The binder covers a patch of β-strands and adjoining loops on a DUF4873 domain-containing protein from Actinomycetes, where exposed leucine and valine side chains lie beside acidic ones. It is a 125-residue nanobody (VHH). All structures and effects described here were predicted, and none rests on a binding measurement.

Target: MSTPTVTEAQHEPGEAYDGVAQVLGLADAPVPVVVRLRGAFQPIDGRFHWYGRIVANDVLAAQVSSGAAVTLETAHGVAEGKLSDIDLWGRYRISGVGRPPF

Starting binder: EVQLVESGGGLVQAGGSLRLFCAASGFTFSHILMAWLRQAPGKRREWVAYIFLLGTTRYADSVRDRFTISRDNAKNTVSLQMNSLKPEDTAIYFCAAQRPAGGLTFRIDDPGTHWGQGTQVTVSS

Predicted structure:
Amino acid sequence: MSTPTVTEAQHEPGEAYDGVAQVLGLADAPVPVVVRLRGAFQPIDGRFHWYGRIVANDVLAAQVSSGAAVTLETAHGVAEGKLSDIDLWGRYRISGVGRPPF
Amino acid sequence: EVQLVESGGGLVQAGGSLRLFCAASGFTFSHILMAWLRQAPGKRREWVAYIFLLGTTRYADSVRDRFTISRDNAKNTVSLQMNSLKPEDTAIYFCAAQRPAGGLTFRIDDPGTHWGQGTQVTVSS
């Protein structure tokens, strides 16, 4: 289910976030990215999960690989996440467990 | 080349408010984790609040709900609004700048941290 572009006045914490973010902790400088993130409580393991995609970004791709742990900041929060396989459109998957960065 | 200059300290009655400011120069401000720390007489320096690049904040438990950190990337400033002040808030307050690394915390012992000279806050009963 897609979520509309979130404005500052309509952000719902932890539900969804489509917008700008920063990837922190890389060797040179923070990398600005655009993300589409979702989150949900998972009853089977009893934990909150968040996940989504980072829009294709050559600066990010030059500095990270699949499996990398990164820190992701949005205007609503900051959390650690794990990057995974790049898709056919050049987008990394990112995911985490616990409090989301949105 | 990096400079952090604090201002806004002073004497205030318990229950009062102060706003501290830190003017930063010599680095790309929008790429830097900013923090306020304090050191009371006879105690070690402790973190008070820090603010990530896009405005996400963290606070020490002792100041949560009373202090608000904010940043203005256009003016290269960070501020600390301090409300409901108590005598135990008396300290020298320091502005600090740190390159973000992985993780979610300000690293108080990181040797790459830049510090201001501090501004005195005194809260009388």
């Amino acid at each position: 289910m897609s979520t509309p572009t979130v404005t500052e006045a309509q952000h719902e914490p932890g539900e969804a976030y489509d917008g700008v973010a920063q990837v922190l902790g890389l060797a040179d400088a923070p990398v600005p990215v655009v993300v589409r993130l979702r989150g949900a409580f998972q009853p089977i393991d009893g934990r909150f999960h968040w996940y989504g995609r980072i829009v294709a970004n050559d600066v990010l791709a030059a500095q990270v690989s699949s499996g990398a742990a990164v820190t992701l900041e949005t205007a609503h929060g900051v959390a650690e996440g794990k990057l995974s396989d790049i898709d056919l459109w050049g987008r990394y998957r990112i995911s985490g467990v616990g409090r989301p960065p949105f | 080349e990096v400079q952090l200059v604090e201002s806004g300290g002073g004497l205030v009655q318990a229950g009062g408010s102060l706003r501290l400011f830190c003017a930063a120069s010599g680095f790309t401000f929008s790429h830097i984790l900013m923090a306020w720390l304090r050191q009371a007489p006879g105690k070690r320096r402790e973190w008070v609040a820090y603010i990530f690049l896009l405005g996400t904040t963290r606070y020490a438990d002792s100041v949560r709900d009373r202090f608000t950190i904010s940043r203005d990337n256009a003016k290269n400033t960070v501020s600390l609004q301090m409300n409901s002040l108590k005598p135990e808030d008396t300290a020298i307050y320091f502005c600090a700048a740190q390159r973000p690394a992985g993780g979610l915390t300000f690293r108080i012992d990181d040797p790459g941290t830049h510090w201001g000279q501090g501004t005195q806050v005194t809260v009388s009963s």

Numbering is sequential along each chain and follows no antibody scheme. In the starting model, the binder's CDR2 lay across target Leu24, Glu73 and Val78, CDR1 touched target Pro30, and CDR3 reached target residues including Asp28, Thr71 and Glu80. Each mutant was made from the current lead, the best binder up to that point, and compared with it.

## Mutant 1: T56S

Thr56 in CDR2 rested against target Glu73, Gly77 and Val78, with hydrogen bonds to Glu73 and the Thr74 backbone. The T56S mutant was predicted to bind about as strongly as the starting design, which remained the lead. Serine lost those bonds but formed one to the Gly77 backbone, apparently an even trade. The binder's like-charged Arg58 and Arg99 also drew close.

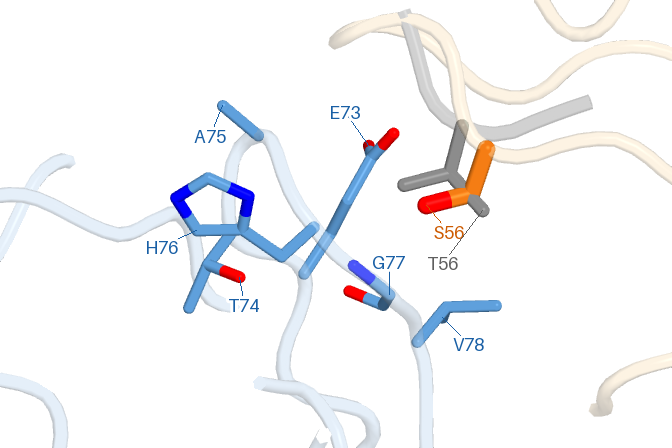
T56S beside target Glu73, Gly77 and Val78, with the old side chain gray, the new one orange and the target blue. These views use one predicted model apiece and draw its polar contacts as dashes; only those that persist from model to model count as bonds in the text.

## Mutant 2: F52G

F52G removed the CDR2 ring that lay on target Leu24, Glu73 and Val78. With glycine installed, the binder was predicted to be far inferior. It could not be placed reliably on the target, suggesting that the ring supplied essential nonpolar packing.

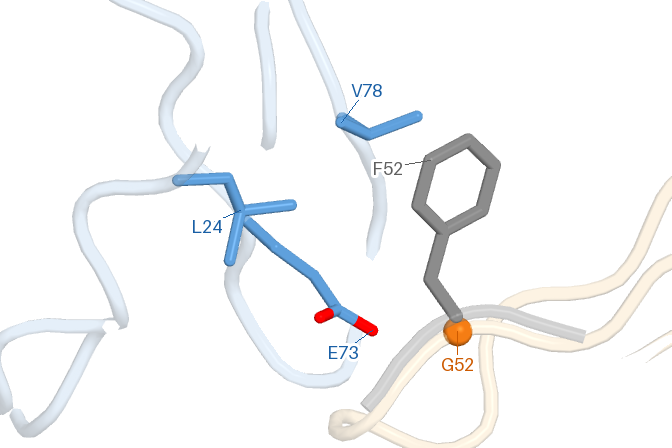
F52G overlaid on the earlier pose, with target Leu24, Glu73 and Val78.

## Mutant 3: L53P and G102Y

Leu53 in CDR2 contacted target Leu24 and Pro30 and made a backbone hydrogen bond to Glu73, while Gly102 in CDR3 only grazed target Gly25 and Thr71. The computed verdict on L53P with G102Y was beneficial, and this became the current lead.

Pro53 kept only the Leu24 contact, but Tyr102 spread over target Ala69, Val70 and Glu80 and hydrogen-bonded to Glu80. The added surface may have outweighed the losses, although neither mutation was tested alone.

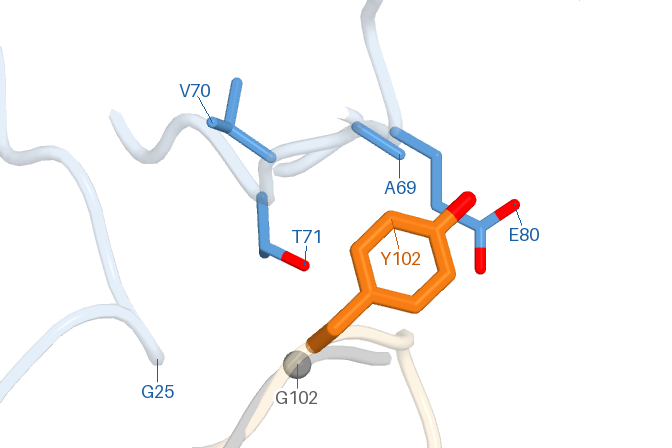
G102Y with target Ala69, Val70, Thr71 and Glu80.

## Mutant 4: T56S

T56S came up again in the new lead, where Thr56 had its original contacts plus a side-chain hydrogen bond to target Glu73. The mutant was predicted to bind more strongly than the current lead and replaced it.

Ser56 retained the backbone bond to Glu73 and bonded to the backbones of target Gly77 and Val78. Binder Arg58 and Arg99 lost bonds to target Val78 and Ala27, respectively. Since the same mutation had been neutral earlier, its value probably depended on how the surrounding loops sat.

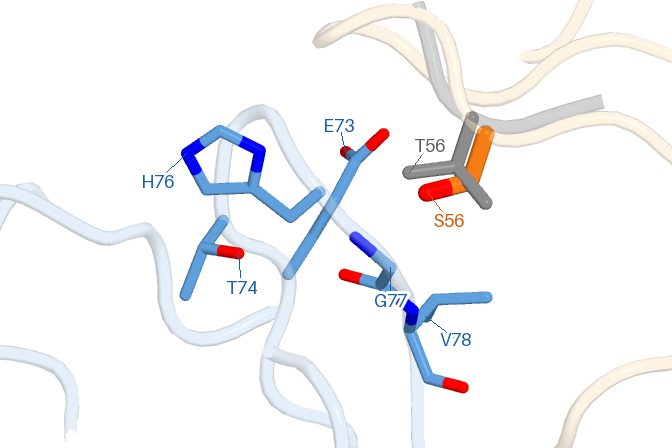
T56S with target Glu73, Thr74, Gly77 and Val78.

## Mutant 5: P53A and L104R

Binder Pro53 touched target Leu24, and Leu104 in CDR3 lay along target Val78, Ala79 and Glu80. With P53A and L104R installed, the model indicated a much poorer binder. No dependable pose emerged. A looser CDR2, a charge on a nonpolar contact, or both could have been responsible.

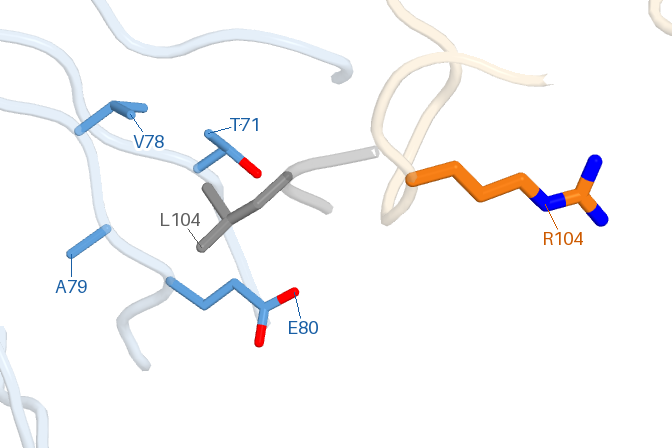
L104R overlaid on the earlier pose, with target Val78, Ala79 and Glu80.

## Mutant 6: I32Y

I32Y enlarged a CDR1 residue that had no consistent contact with the target. The prediction was favorable, and the mutant became the current lead. Tyr32 made no steady contact either, so the interface contacts did not explain the gain. An indirect effect on loop shape is possible.

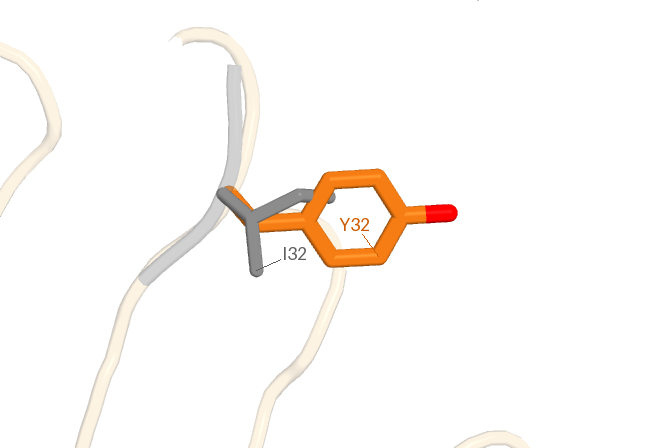
I32Y, with no target residue near enough to be drawn.

## Mutant 7: L54W and P100Q

Leu54 in CDR2 sat against target Gln22, Glu73 and Thr74, its backbone bonded to Glu73, and Pro100 in CDR3 touched target Leu24. The mutant carrying L54W and P100Q was expected to bind far less strongly than the current lead. Its placement was uncertain. Tryptophan may have been too bulky, or glutamine too polar for Leu24.

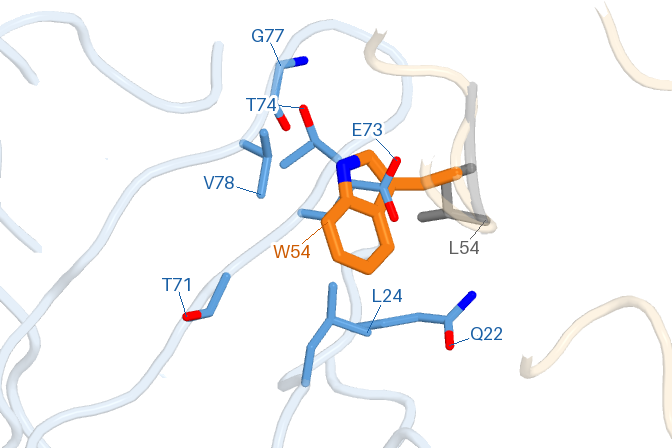
L54W overlaid on the earlier pose, with target Gln22, Glu73 and Thr74.

## Mutant 8: F52V and A101E

Binder Phe52 covered target Leu24, Glu73 and Val78, whereas Ala101 in CDR3 only brushed target Gly25 and Thr71. With F52V and A101E in place, predicted binding fell sharply, and the complex had no well-defined arrangement. Valine may have lacked the ring's reach, and glutamate brought negative charge toward an acidic surface, but the two effects could not be separated.

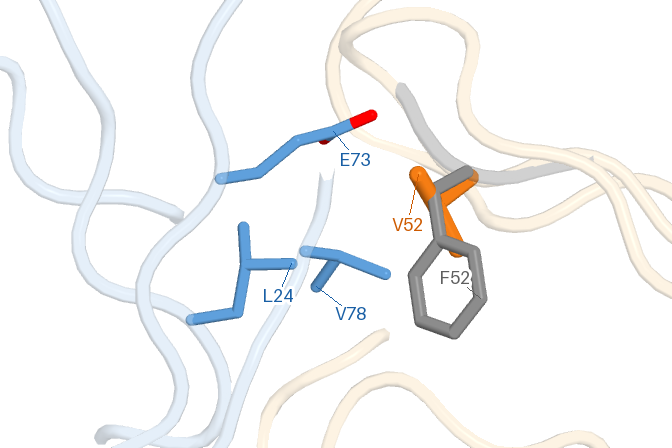
F52V overlaid on the earlier pose, with target Leu24, Glu73 and Val78.

## Mutant 9: L54D

L54D put a short acidic side chain where leucine met target Gln22, Glu73 and Thr74. The computed verdict was strongly detrimental, with no trustworthy pose. Losing leucine's nonpolar packing was a likely cause, perhaps compounded by repulsion from Glu73.

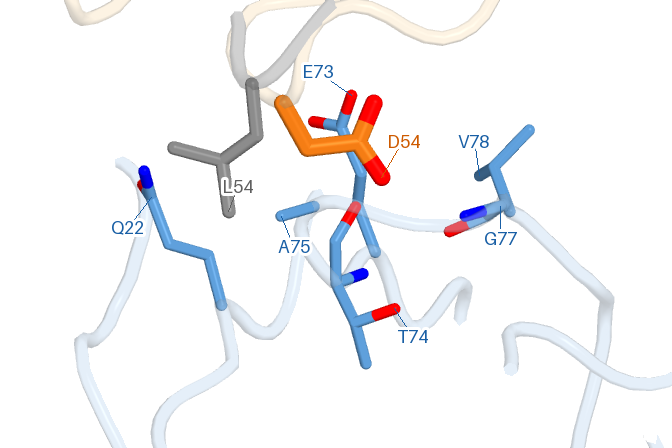
L54D overlaid on the earlier pose, with target Gln22, Glu73 and Thr74.

## Mutant 10: L104R

Here L104R was made alone, replacing a leucine that rested on target Val78 and Ala79. The mutant was predicted to bind much more weakly than the current lead.

Arg104 touched the same residues, and binder Ser56 gained a bond to the target Thr74 backbone, so the contacts did not account for the drop. Partly burying a charge against nonpolar residues may have been costly. This mutation could also have sufficed to explain mutant 5.

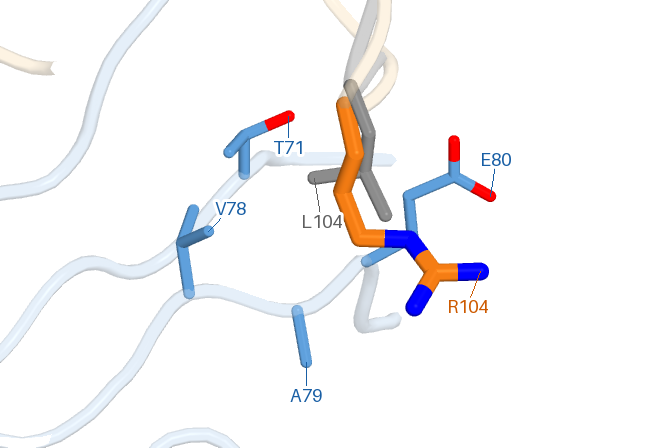
L104R with target Thr71, Val78, Ala79 and Glu80.

## Mutant 11: L54R

L54R introduced a long, positive side chain at leucine's contact with target Gln22, Glu73 and Thr74. With arginine installed, the binder was modelled as far inferior and found no settled position. Both charges had now fared badly here, suggesting that nonpolar fit mattered more than complementing Glu73.

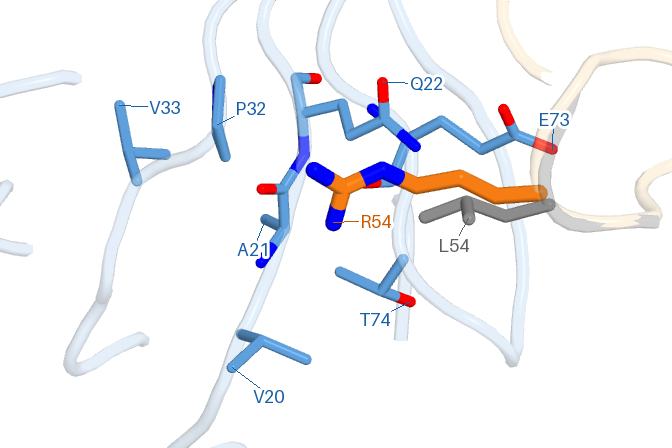
L54R overlaid on the earlier pose, with target Ala21, Gln22, Glu73 and Thr74.

## Mutant 12: L54F

L54F exchanged the leucine against target Gln22, Glu73 and Thr74 for an aromatic residue. The predicted effect was severely detrimental. Phe54 kept those contacts and the backbone bond to Glu73, and also reached target Ala21, so no lost contact explained the result. The site probably suited leucine's size and branched shape as well as its hydrophobicity.

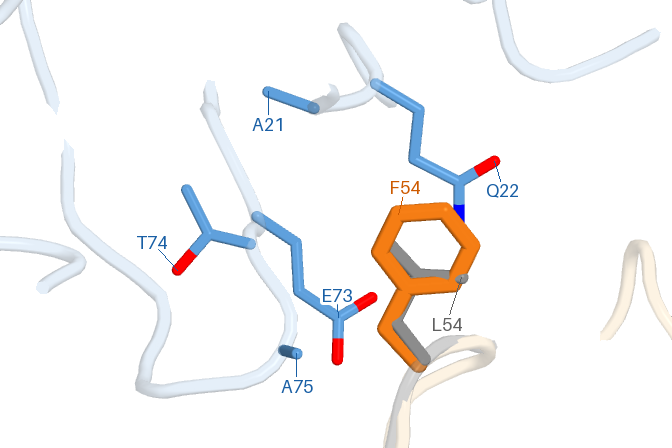
L54F with target Ala21, Gln22, Glu73 and Thr74.

## Mutant 13: F52R

F52R swapped the ring on target Leu24, Glu73 and Val78 for a flexible, charged chain. Computed binding was far weaker than for the current lead, and the pose was unreliable. As with glycine and valine, the likely problem was poorer cover for Leu24 and Val78, which any attraction to Glu73 did not offset.

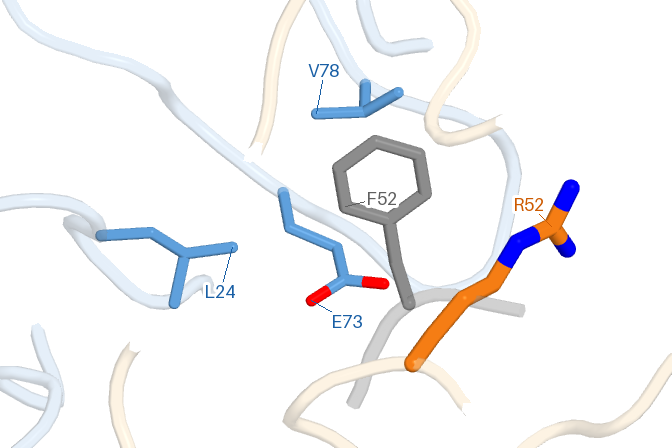
F52R with target Leu24, Glu73 and Val78.

## Mutant 14: R58Y

Arg58 in CDR2 made only glancing contact with target Val78. With R58Y installed, the binder was expected to be much poorer, and it could not be positioned with confidence. So slight a contact did not explain the loss, though arginine's charge may have helped near this acidic surface.

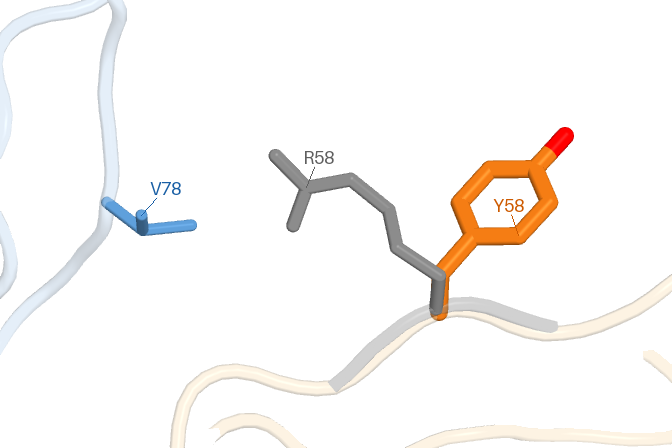
R58Y overlaid on the earlier pose, with target Val78.

## Mutant 15: P53I and G103P

Binder Pro53 leaned on target Leu24, and the backbone of Gly103 in CDR3 hydrogen-bonded to target Thr71. The modelled verdict on P53I with G103P was highly unfavorable.

Ile53 touched target Pro30 instead and made a backbone bond to Glu73, while Pro103 lost the Thr71 bond and scarcely reached Glu80. Binder Arg58 gained a bond to target Val78, and binder Leu104 added contacts with Thr71 and Glu80. Proline lacks an amide hydrogen and restricts the backbone, so it may have displaced CDR3, but P53I could also have contributed.

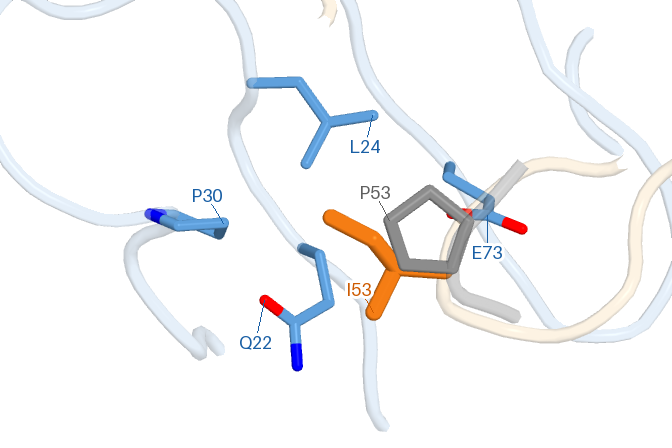
P53I with target Gln22, Leu24, Pro30 and Glu73.

## Mutant 16: S56W

In the current lead, Ser56 nestled against target Gly77 and Val78, its only steady hydrogen bond running from its backbone to Glu73. The S56W mutant was predicted to bind far less strongly. Tryptophan still touched Gly77 and Val78 but lost that bond, perhaps because its bulk pushed CDR2 away.

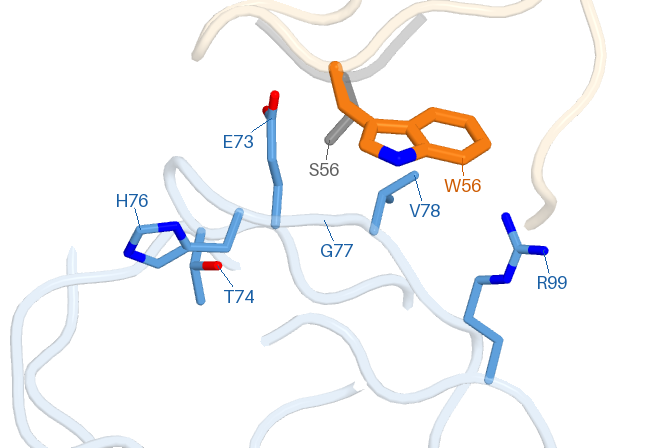
S56W with target Glu73, His76, Gly77 and Val78.

## Mutant 17: S56K

S56K lengthened the same serine, beside target Glu73, Gly77 and Val78, and gave it a charge. With lysine in place, the prediction was for a greatly inferior binder. Lys56 preserved serine's contacts, added packing against target Glu73 and His76, and bonded to the His76 backbone. These contacts left the drop unexplained, although it fitted a preference for small residues here.

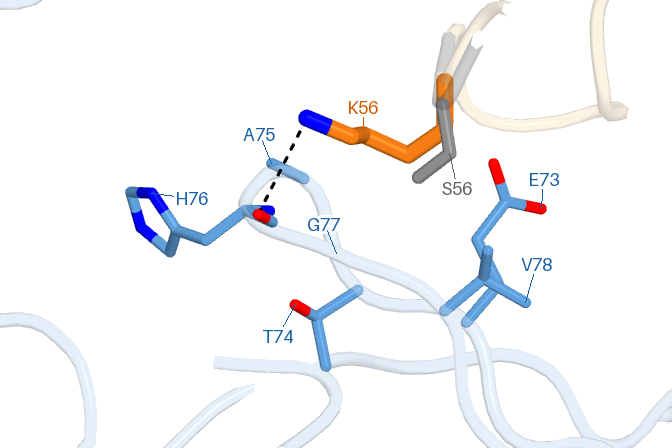
S56K with target Glu73, His76, Gly77 and Val78.

## Mutant 18: F52Y and S56Y

F52Y added a hydroxyl to the ring on target Leu24, Glu73 and Val78, and S56Y enlarged the serine beside target Gly77 and Val78. Together they were computed to be very detrimental.

Both tyrosines kept the old contacts, and Tyr56 also reached target Ala75 and His76. Binder Leu54 and Leu104 picked up target Ala21 and Thr71, respectively, but binder Gly103 lost its bond to Thr71. Bulk at position 56 may have shifted the binder, and the effect of F52Y alone remained unknown.

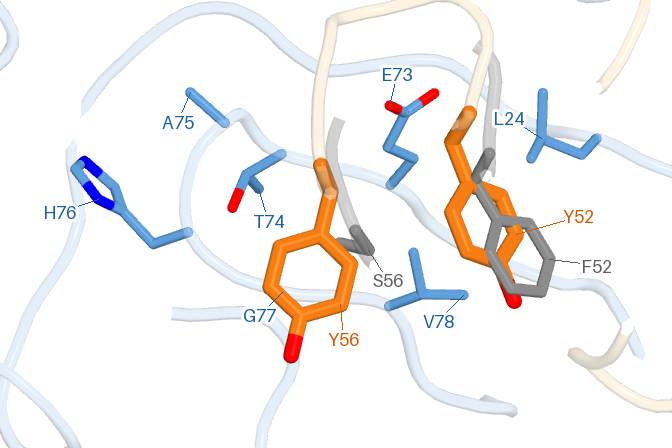
F52Y and S56Y with target Leu24, Glu73, His76 and Val78.

## Mutant 19: H31N and Y102S

His31 in CDR1 lay against target Ala29 and Pro30, while binder Tyr102 covered target Ala69, Val70 and Glu80 and bonded to Glu80. The mutant with H31N and Y102S was predicted to bind less strongly than the current lead. Asn31 kept histidine's contacts, whereas Ser102 traded tyrosine's for a backbone bond to target Thr71. That lost packing was a plausible cause, though H31N may have shared in it.

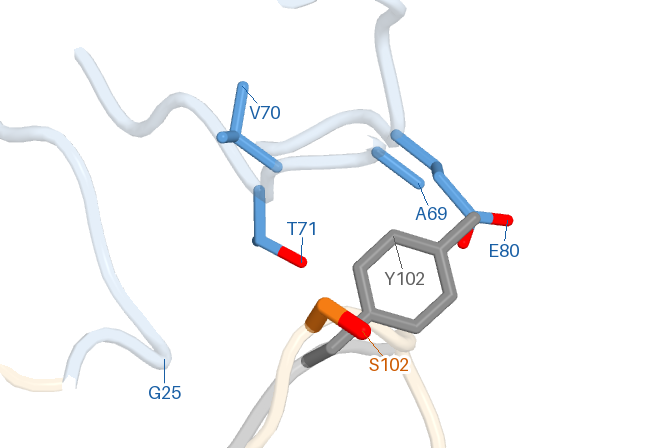
Y102S with target Ala69, Val70, Thr71 and Glu80.

## The final design and what the target favors

The best design overall was mutant 6, carrying I32Y, L53P, T56S and G102Y. It was predicted to bind far better than the starting design, and its interface was modelled with confidence.

Final binder: EVQLVESGGGLVQAGGSLRLFCAASGFTFSHYLMAWLRQAPGKRREWVAYIFPLGSTRYADSVRDRFTISRDNAKNTVSLQMNSLKPEDTAIYFCAAQRPAYGLTFRIDDPGTHWGQGTQVTVSS

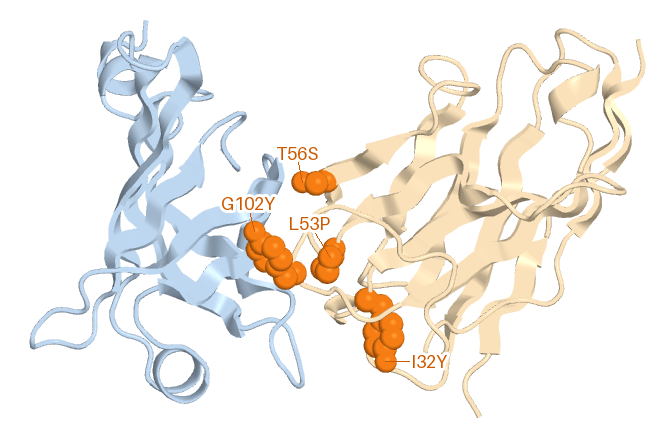
The final complex, with the target pale blue, the binder pale orange and the side chains that differ from the start as orange spheres.

The predictions favored a closely fitted CDR2: phenylalanine at binder position 52 over target Leu24 and Val78, leucine at 54 beside target Gln22 and Thr74, and a small hydroxyl residue at 56, preferably serine in the final setting. The backbone of binder residues 54 to 56 held target Glu73 through hydrogen bonds.

In CDR3, the favored arrangement had Pro100 on target Leu24, Tyr102 reaching target Glu80, Gly103 bonded to target Thr71 and Leu104 on target Val78 and Ala79. Of these, only position 104 was tested alone, and the evidence for binder Pro53 likewise came from paired mutations. Binder Tyr32 and Arg58 were preferred despite little or no direct contact.

The predictions argued against shrinking or charging position 52, putting charged or aromatic residues at 54, enlarging 56, or replacing Leu104 with arginine. Extra contacts and positive charges near the target's glutamates did not reliably help. Across this patch, the models favored nonpolar side chains of the right shape and room for the binder's backbone to form hydrogen bonds.